Scientist: The target is the AbiEi antitoxin C-terminal domain-containing protein from the Alteromonas/Salinimonas group: MNFALKATTKLHKAIKDGHFGIFTTHDIALATEESVNNNFRKKLSKGVSNGWLLKVCRDMYTLPNNEPTKRGVLEYIACRLHWDKFIYVSLESELSRQGIISQVPFGYLTVMTQGRSGKVETRYGTVEFTHTSRKKLTEADVYYDPDARIFRARAKRAIADLKRVGRNVNMINKEVIND

The starting nanobody, numbered sequentially rather than by an antibody scheme, is: EVQLVESGGGVVQPGGSLRLSCAASGFTISSENMYWYRQAAGIERELIASIYSDGLIIYVDSVKGRFTISRDNSENTMYLQMNSLRAEDTGLYYCAKPLSKGASAAAPASDYFGVWGQGTLVTVSS

Structure prediction before any mutation:
Amino acid sequence: MNFALKATTKLHKAIKDGHFGIFTTHDIALATEESVNNNFRKKLSKGVSNGWLLKVCRDMYTLPNNEPTKRGVLEYIACRLHWDKFIYVSLESELSRQGIISQVPFGYLTVMTQGRSGKVETRYGTVEFTHTSRKKLTEADVYYDPDARIFRARAKRAIADLKRVGRNVNMINKEVIND
Amino acid sequence: EVQLVESGGGVVQPGGSLRLSCAASGFTISSENMYWYRQAAGIERELIASIYSDGLIIYVDSVKGRFTISRDNSENTMYLQMNSLRAEDTGLYYCAKPLSKGASAAAPASDYFGVWGQGTLVTVSS
């Protein structure tokens, strides 16, 4: 069985079994029973040039005929990019979602992370990671959103995070702050 | 070689308590992010609690204040203490760890991407 056929068969099955449909390099290696090395990475690159694989961002791919929807996709990407660190949606995108500030650009997700800060451009929009050294985060600070499958800041935490980062604080509508 | 085995499930009345265990073999439990999931009939598995390798513990709102995750590194075992149980807590409880870098609690695992136990059934009924 050639690599393209094996990979697409296994990844399609994973989607049928409930996988979101965005796969890391390591996911594809595991599904095809291969090791991640330069030759494997070349196979993925050829898959992208040949059109049976779509690049989402560095080390992330999707299937052209089975792309996920845009809803919840940036949240999923964020969780997969910082899989070994705790992350939560906060700052402008969470405050906008809660109606505390004016809207932010479509396709933009702002995420606090115990990992490194950085912006990641993806096929589905931008994820902006902002580092926090805060070690004590509790259920008073964050909650799990089961629809988006990501932790989110509660209002007070998100406002505090925005103030600490020192941007767009003048956008806060104080009349709508509730928790 | 890598295995997770859940135990401690059973039948209990509302308001009761159970302690679930997740015995790990083939890896060191303290070096991994570990998760508890539950699954009610006809529903996807849902995350309920997580413990990160650095010791961070986070619960979902529905179990907050009632459930406590812990681990015993000398026994290579993770625990879930469940207090004040409710009928809606009924389900099959799984522990899990990532098999691949990039698999996480936010991404439901298929057969290829995570290590799961067989599950332990918790039934809360009067």
């Amino acid at each position: 069985m050639n690599f393209a056929l094996k990979a697409t068969t296994k990844l399609h099955k994973a989607i049928k079994d409930g996988h979101f449909g965005i796969f890391t390099t390591h996911d594809i290696a595991l599904a095809t029973e291969e090791s991640v090395n330069n030759n494997f990475r070349k196979k993925l690159s050829k898959g992208v040039s040949n059109g049976w694989l779509l690049k989402v961002c560095r080390d992330m791919y999707t299937l052209p005929n089975n792309e996920p929807t845009k809803r919840g996709v940036l949240e999923y990407i964020a969780c997969r990019l910082h899989w070994d660190k705790f992350i939560y949606v906060s700052l402008e995108s969470e405050l906008s979602r809660q109606g505390i500030i004016s809207q932010v650009p479509f396709g933009y997700l702002t995420v606090m992370t115990q990992g490194r800060s950085g912006k990641v451009e993806t096929r589905y929009g931008t994820v902006e990671f902002t580092h926090t050294s805060r070690k004590k985060l509790t259920e008073a600070d964050v909650y799990y959103d089961p629809d988006a499958r990501i932790f989110r800041a509660r209002a007070k935490r998100a406002i505090a995070d925005l103030k600490r980062v020192g941007r767009n604080v003048n956008m806060i509508n104080k009349e709508v702050i509730n928790d | 070689e890598v295995q997770l085995v859940e135990s401690g499930g059973g039948v209990v009345q509302p308001g009761g308590s159970l302690r679930l265990s997740c015995a790990a073999s083939g890896f060191t439990i303290s070096s991994e992010n570990m998760y508890w999931y539950r699954q009610a009939a006809g529903i996807e598995r849902e995350l309920i609690a997580s413990i990160y390798s650095d010791g961070l513990i986070i619960y979902v709102d529905s179990v907050k204040g009632r459930f406590t995750i812990s681990r015993d590194n000398s026994e290579n075992t993770m625990y879930l203490q469940m207090n004040s149980l409710r009928a809606e807590d009924t389900g099959l409880y799984y522990c899990a760890k990532p098999l691949s870098k990039g698999a996480s609690a936010a991404a439901p695992a298929s057969d290829y991407f995570g290590v799961w136990g067989q599950g332990t059934l918790v039934t809360v009924s009067s």

Colleague: Every structure and every shift in binding here is a prediction, not a measurement.

Scientist: With that nanobody as the template, what does S100Y+K101S do?

Colleague: In CDR3, S100 has no steady contact, while K101 rests against the target's H26 and W83. Predicted binding is weaker. The candidate cannot be placed reliably, so its contacts are unknown. Losing lysine's long chain may matter, but so may adding tyrosine's bulk.

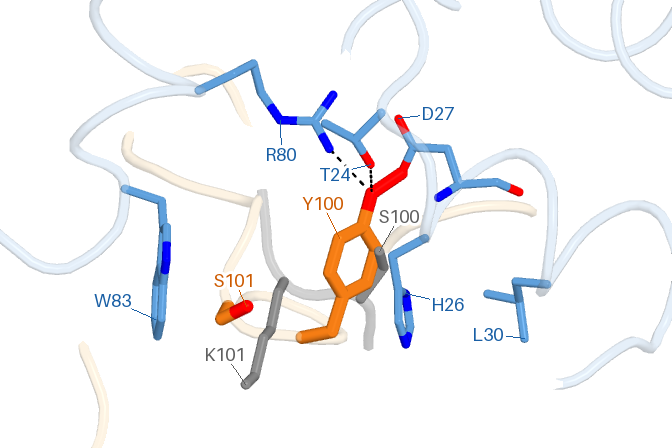
S100Y+K101S near target H26 and W83, with old side chains gray, new ones orange and target residues blue. Throughout, dashed lines are the polar contacts of just the one model drawn; a bond that most other predictions lack is treated as absent in the text.

Scientist: What about L56Y+P108T?

Colleague: L56 in CDR2 lies against target F86, and P108 in CDR3 against target R149. The pair scores below the template, with no dependable binding geometry. Tyrosine could crowd F86, or threonine could loosen a loop that proline restrains.

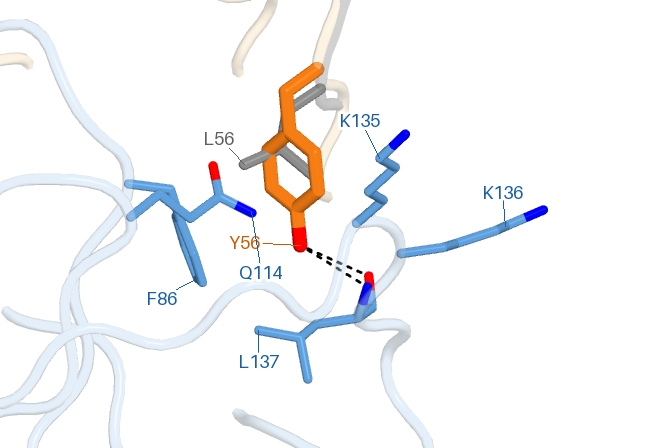
L56Y beside target F86, K135 and L137.

Scientist: And A106E+F113R?

Colleague: Both are in CDR3, where A106 meets target C79 and F113 meets target H19 and D27. These changes are expected to reduce affinity. Arginine might in principle pair with D27, but the modelled complex is too uncertain to tell. Either new charge may be costly to bury.

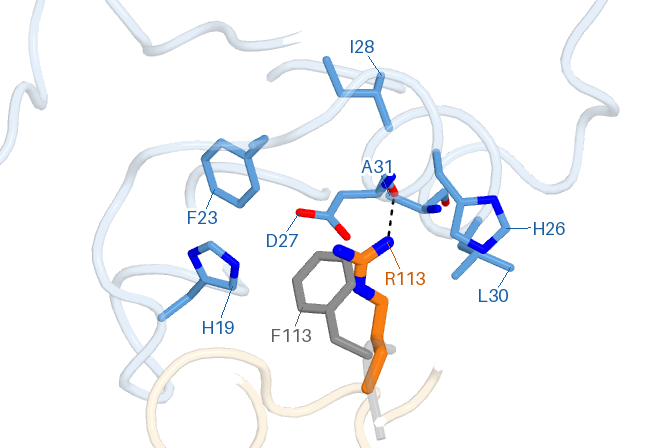
F113R among target H19, F23, D27 and L30.

Scientist: How does A106W+F113R compare?

Colleague: It replaces the same alanine on target C79 and phenylalanine on target H19 and D27. Predicted binding is again weaker than the template's, and the placement is unclear. The shared arginine is a suspect, though both glutamate and tryptophan could simply be too large at 106.

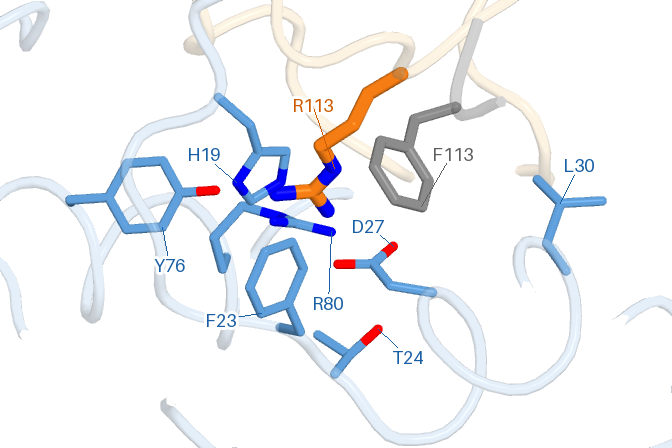
F113R laid onto the template's pose, near target H19, F23 and D27.

Scientist: What happens with L56N+S100Y?

Colleague: L56 contacts target F86, and S100 has no regular partner. This candidate scores below the template. Its contacts are unresolved, but polar asparagine is plausibly a poorer neighbor for an aromatic ring than leucine. The tyrosine may contribute too.

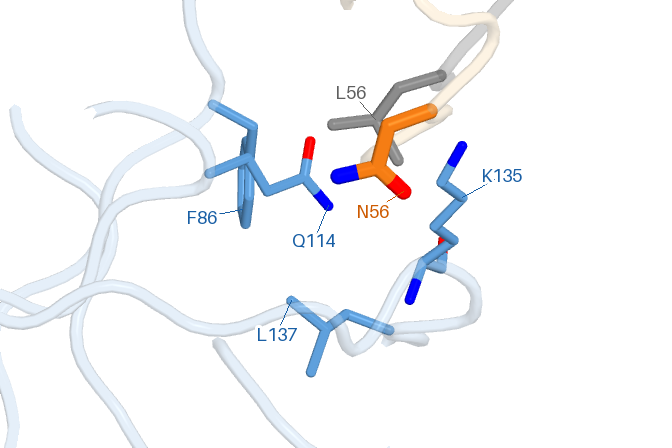
L56N beside target F86 and L137.

Scientist: What does P108A do alone?

Colleague: It removes the proline lying against target R149 and is expected to reduce affinity. No trustworthy arrangement emerges, but here the effect belongs to a single change. Proline's ring may supply useful contact, hold CDR3 in shape, or both.

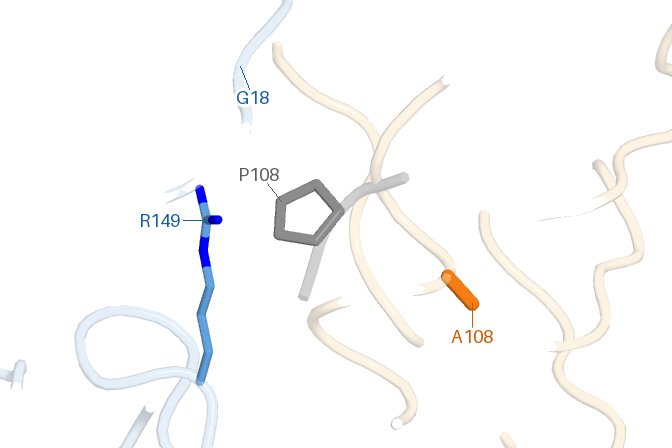
P108A overlaid on the template's pose, with target G18 and R149.

Scientist: How about K101S+G102I?

Colleague: K101 leans on target H26 and W83, and its neighbor G102 just grazes target T24, R80 and W83. Predicted binding is weaker, with no clear position for the nanobody. Serine shortens the reach at 101, while branched isoleucine may resist a backbone shape that glycine allows.

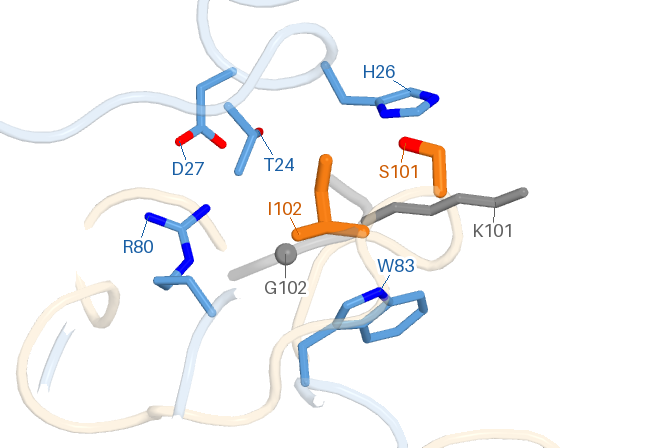
K101S+G102I on the template's pose, near target H26, R80 and W83.

Scientist: What comes of L56R+Y112D?

Colleague: L56 sits on target F86, while Y112 in CDR3 brushes target A14 and L30. The candidate scores below the template. Its interface cannot be read with confidence, though putting charges beside those nonpolar residues is a plausible cost.

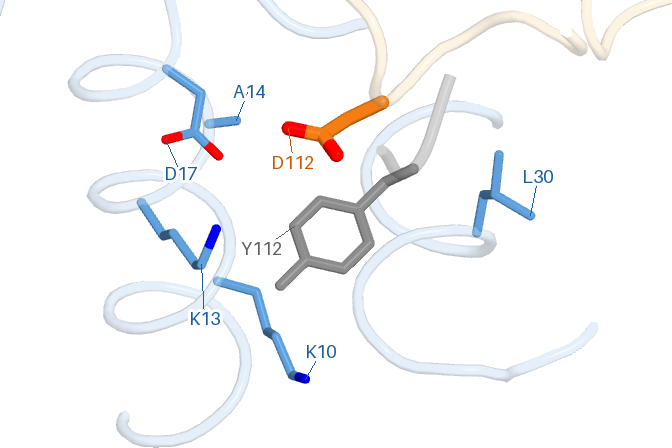
Y112D superimposed on the template's pose, near target A14, D17 and L30.

Scientist: And K101W+F113N?

Colleague: The lysine contacts target H26 and W83, and the phenylalanine target H19 and D27. Together the changes are expected to reduce affinity, and the new contacts remain uncertain. Tryptophan may not fit at 101, or position 113 may need its aromatic ring.

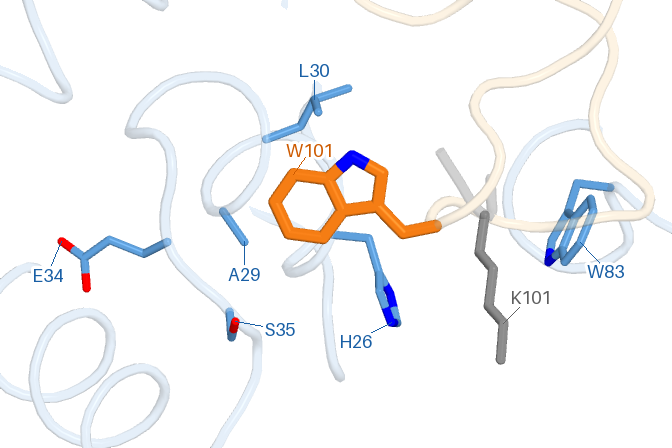
K101W placed on the template's pose, beside target H26, L30 and W83.

Scientist: What does L56N+A106G do?

Colleague: L56 touches target F86, and A106 touches target C79. The pair scores below the template and has no well-defined placement. Both changes remove nonpolar surface, and glycine adds flexibility, either of which could be responsible.

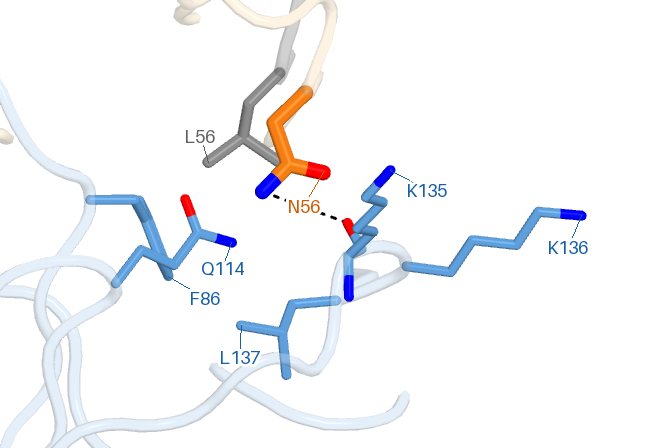
L56N near target F86, Q114 and L137.

Scientist: What does I58R+Y112F give?

Colleague: I58 in CDR2 nestles among target F86, L137, V142 and F151, while Y112 skims target A14 and L30. Predicted binding is weaker, so the starting nanobody remains the template. Without a reliable structure, I can only infer that arginine suits that hydrophobic patch poorly. Losing tyrosine's hydroxyl could also count.

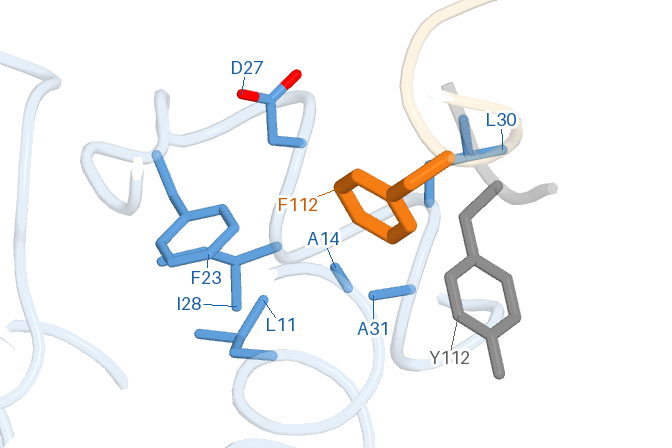
Y112F laid onto the template's pose, near target A14, F23 and L30.

Scientist: What about A103G+F113W?

Colleague: A103 in CDR3 only brushes target R80, and F113 rests on target H19 and D27. Predicted binding is far stronger, and this becomes the template. G103 lightly touches target R80 and W83. W113 keeps the old partners and adds target A14, F23, L30 and A31. Next door, the binder's Y112 now settles against target A14 and D17, hydrogen bonding to D17. The larger indole ring plausibly fills a mostly nonpolar hollow beside the target's helices, though this pair alone cannot assign the credit.

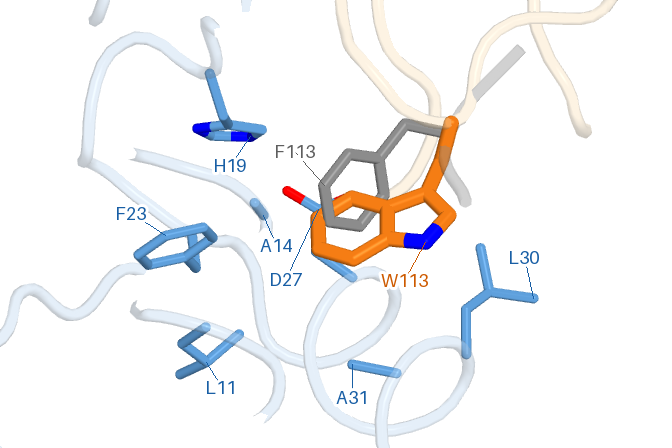
F113W among target A14, H19, F23, D27, L30 and A31.

Scientist: How does Y35L+P108N fare?

Colleague: Y35 in CDR1 grazes target W83, and in this template P108 has no steady contact. The candidate scores far below the template, with no credible bound arrangement. Such faint starting contacts do not explain the drop. Either residue may instead support the shape of the binding loops.

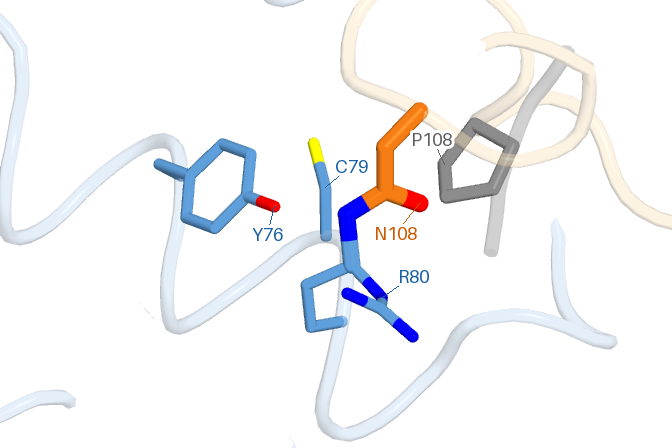
P108N near target Y76, C79 and R80.

Scientist: And G103A?

Colleague: This restores the original alanine where glycine skims target R80 and W83. It is expected to enhance affinity and is carried forward. A103 makes only glancing contact with R80, so the reason may be a steadier backbone. The template now differs from the start only by F113W, which ties the earlier gain to tryptophan.

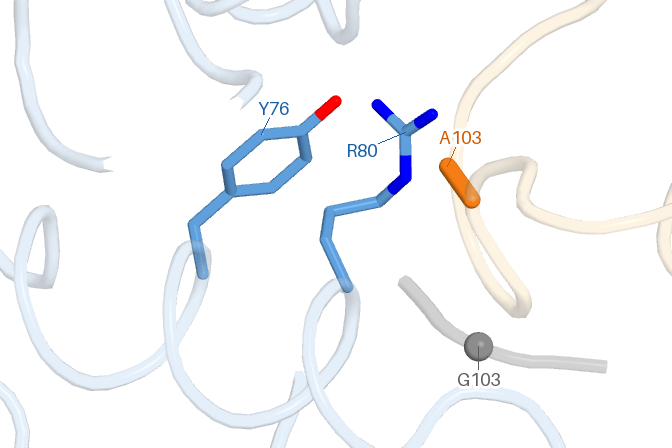
G103A near target Y76 and R80, with the old binder laid onto the new pose.

Scientist: What does S50N+Y59R do?

Colleague: Both lie in CDR2. S50 has no consistent partner, while Y59 lies against target E139 and forms a backbone hydrogen bond with it. Predicted binding is much weaker, so the template stays. R59 keeps those interactions and adds a salt bridge to E139, and N50 just reaches target F151. Elsewhere, however, binder N33 loses its hydrogen bond to the backbone of target D84, and binder I58 and P98 lose contact with target T138 and W83, respectively. The changes may shift the nanobody enough to outweigh the new charge pair.

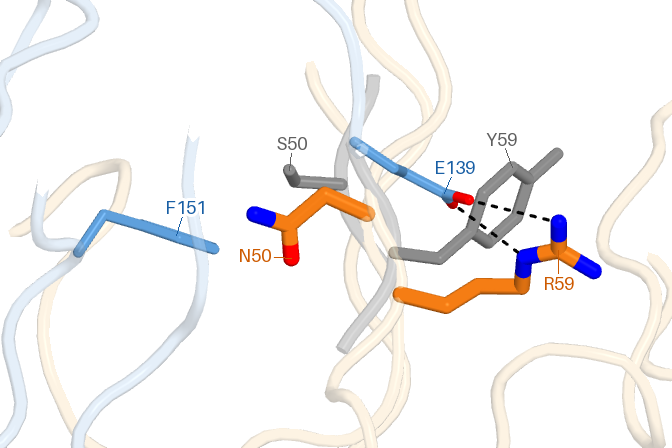
S50N+Y59R with target E139 and F151.

Scientist: What happens with I58L+S104G?

Colleague: I58 now contacts target F86, T138, V142 and F151, and S104 in CDR3 grazes target R80 and W83. This candidate scores above the template, and both changes are kept. L58 and G104 have the same partners as before, so contacts do not explain the gain. Leucine may fit the patch more comfortably, or glycine may ease the loop's turn.

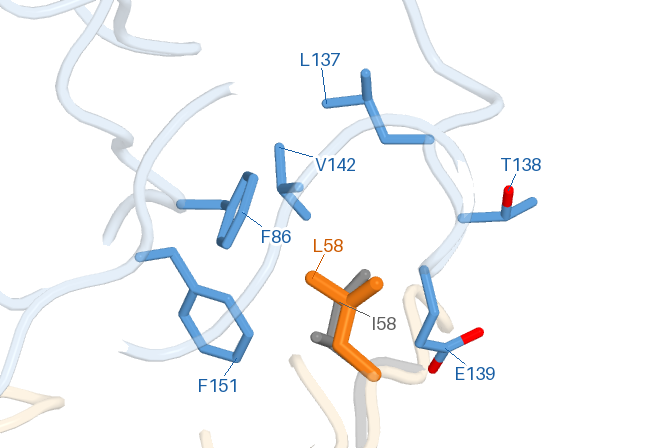
I58L among target F86, T138, V142 and F151.

Scientist: Which design is best overall?

Colleague: The one carrying I58L+S104G+F113W, with a confidently modelled interface and far stronger predicted binding than the start: EVQLVESGGGVVQPGGSLRLSCAASGFTISSENMYWYRQAAGIERELIASIYSDGLILYVDSVKGRFTISRDNSENTMYLQMNSLRAEDTGLYYCAKPLSKGAGAAAPASDYWGVWGQGTLVTVSS

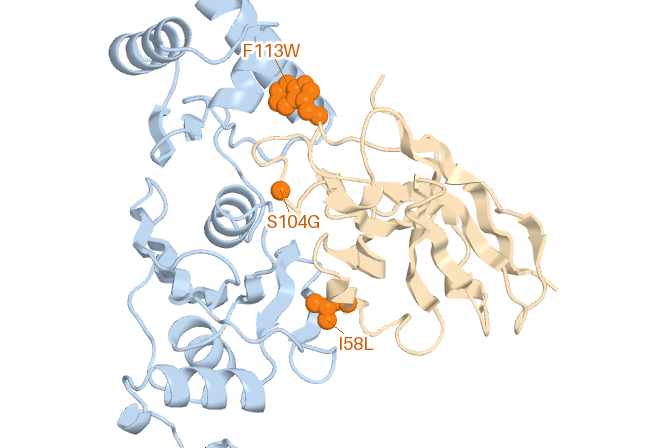
The final complex, with the target pale blue, the binder pale orange and side chains that differ from the start as orange spheres.

Scientist: So what does this target want from a binder?

Colleague: Above all, the predictions favor tryptophan at binder position 113, covering target A14, H19, F23, D27, L30 and A31, with Y112 alongside. They also favor a hydrophobic CDR2 face, with Y52, L56 and L58 around target F86, and L58 reaching target V142 and F151. Framework L47 and V60 extend that face onto target Y144.

In CDR3, the final model keeps P98 on target W83, the long chain of K101 on target H26 and the small A106 on target C79. Salt bridges join binder E44 to target K70 and R149, binder D61 to target R154, and binder D111 to target R80, though no candidate tests them.

The predictions favor keeping proline at 108. They lean against charged or small polar residues at 56, 58, 112 and 113, although that evidence comes from paired changes, and against gaining a salt bridge at the expense of contacts elsewhere.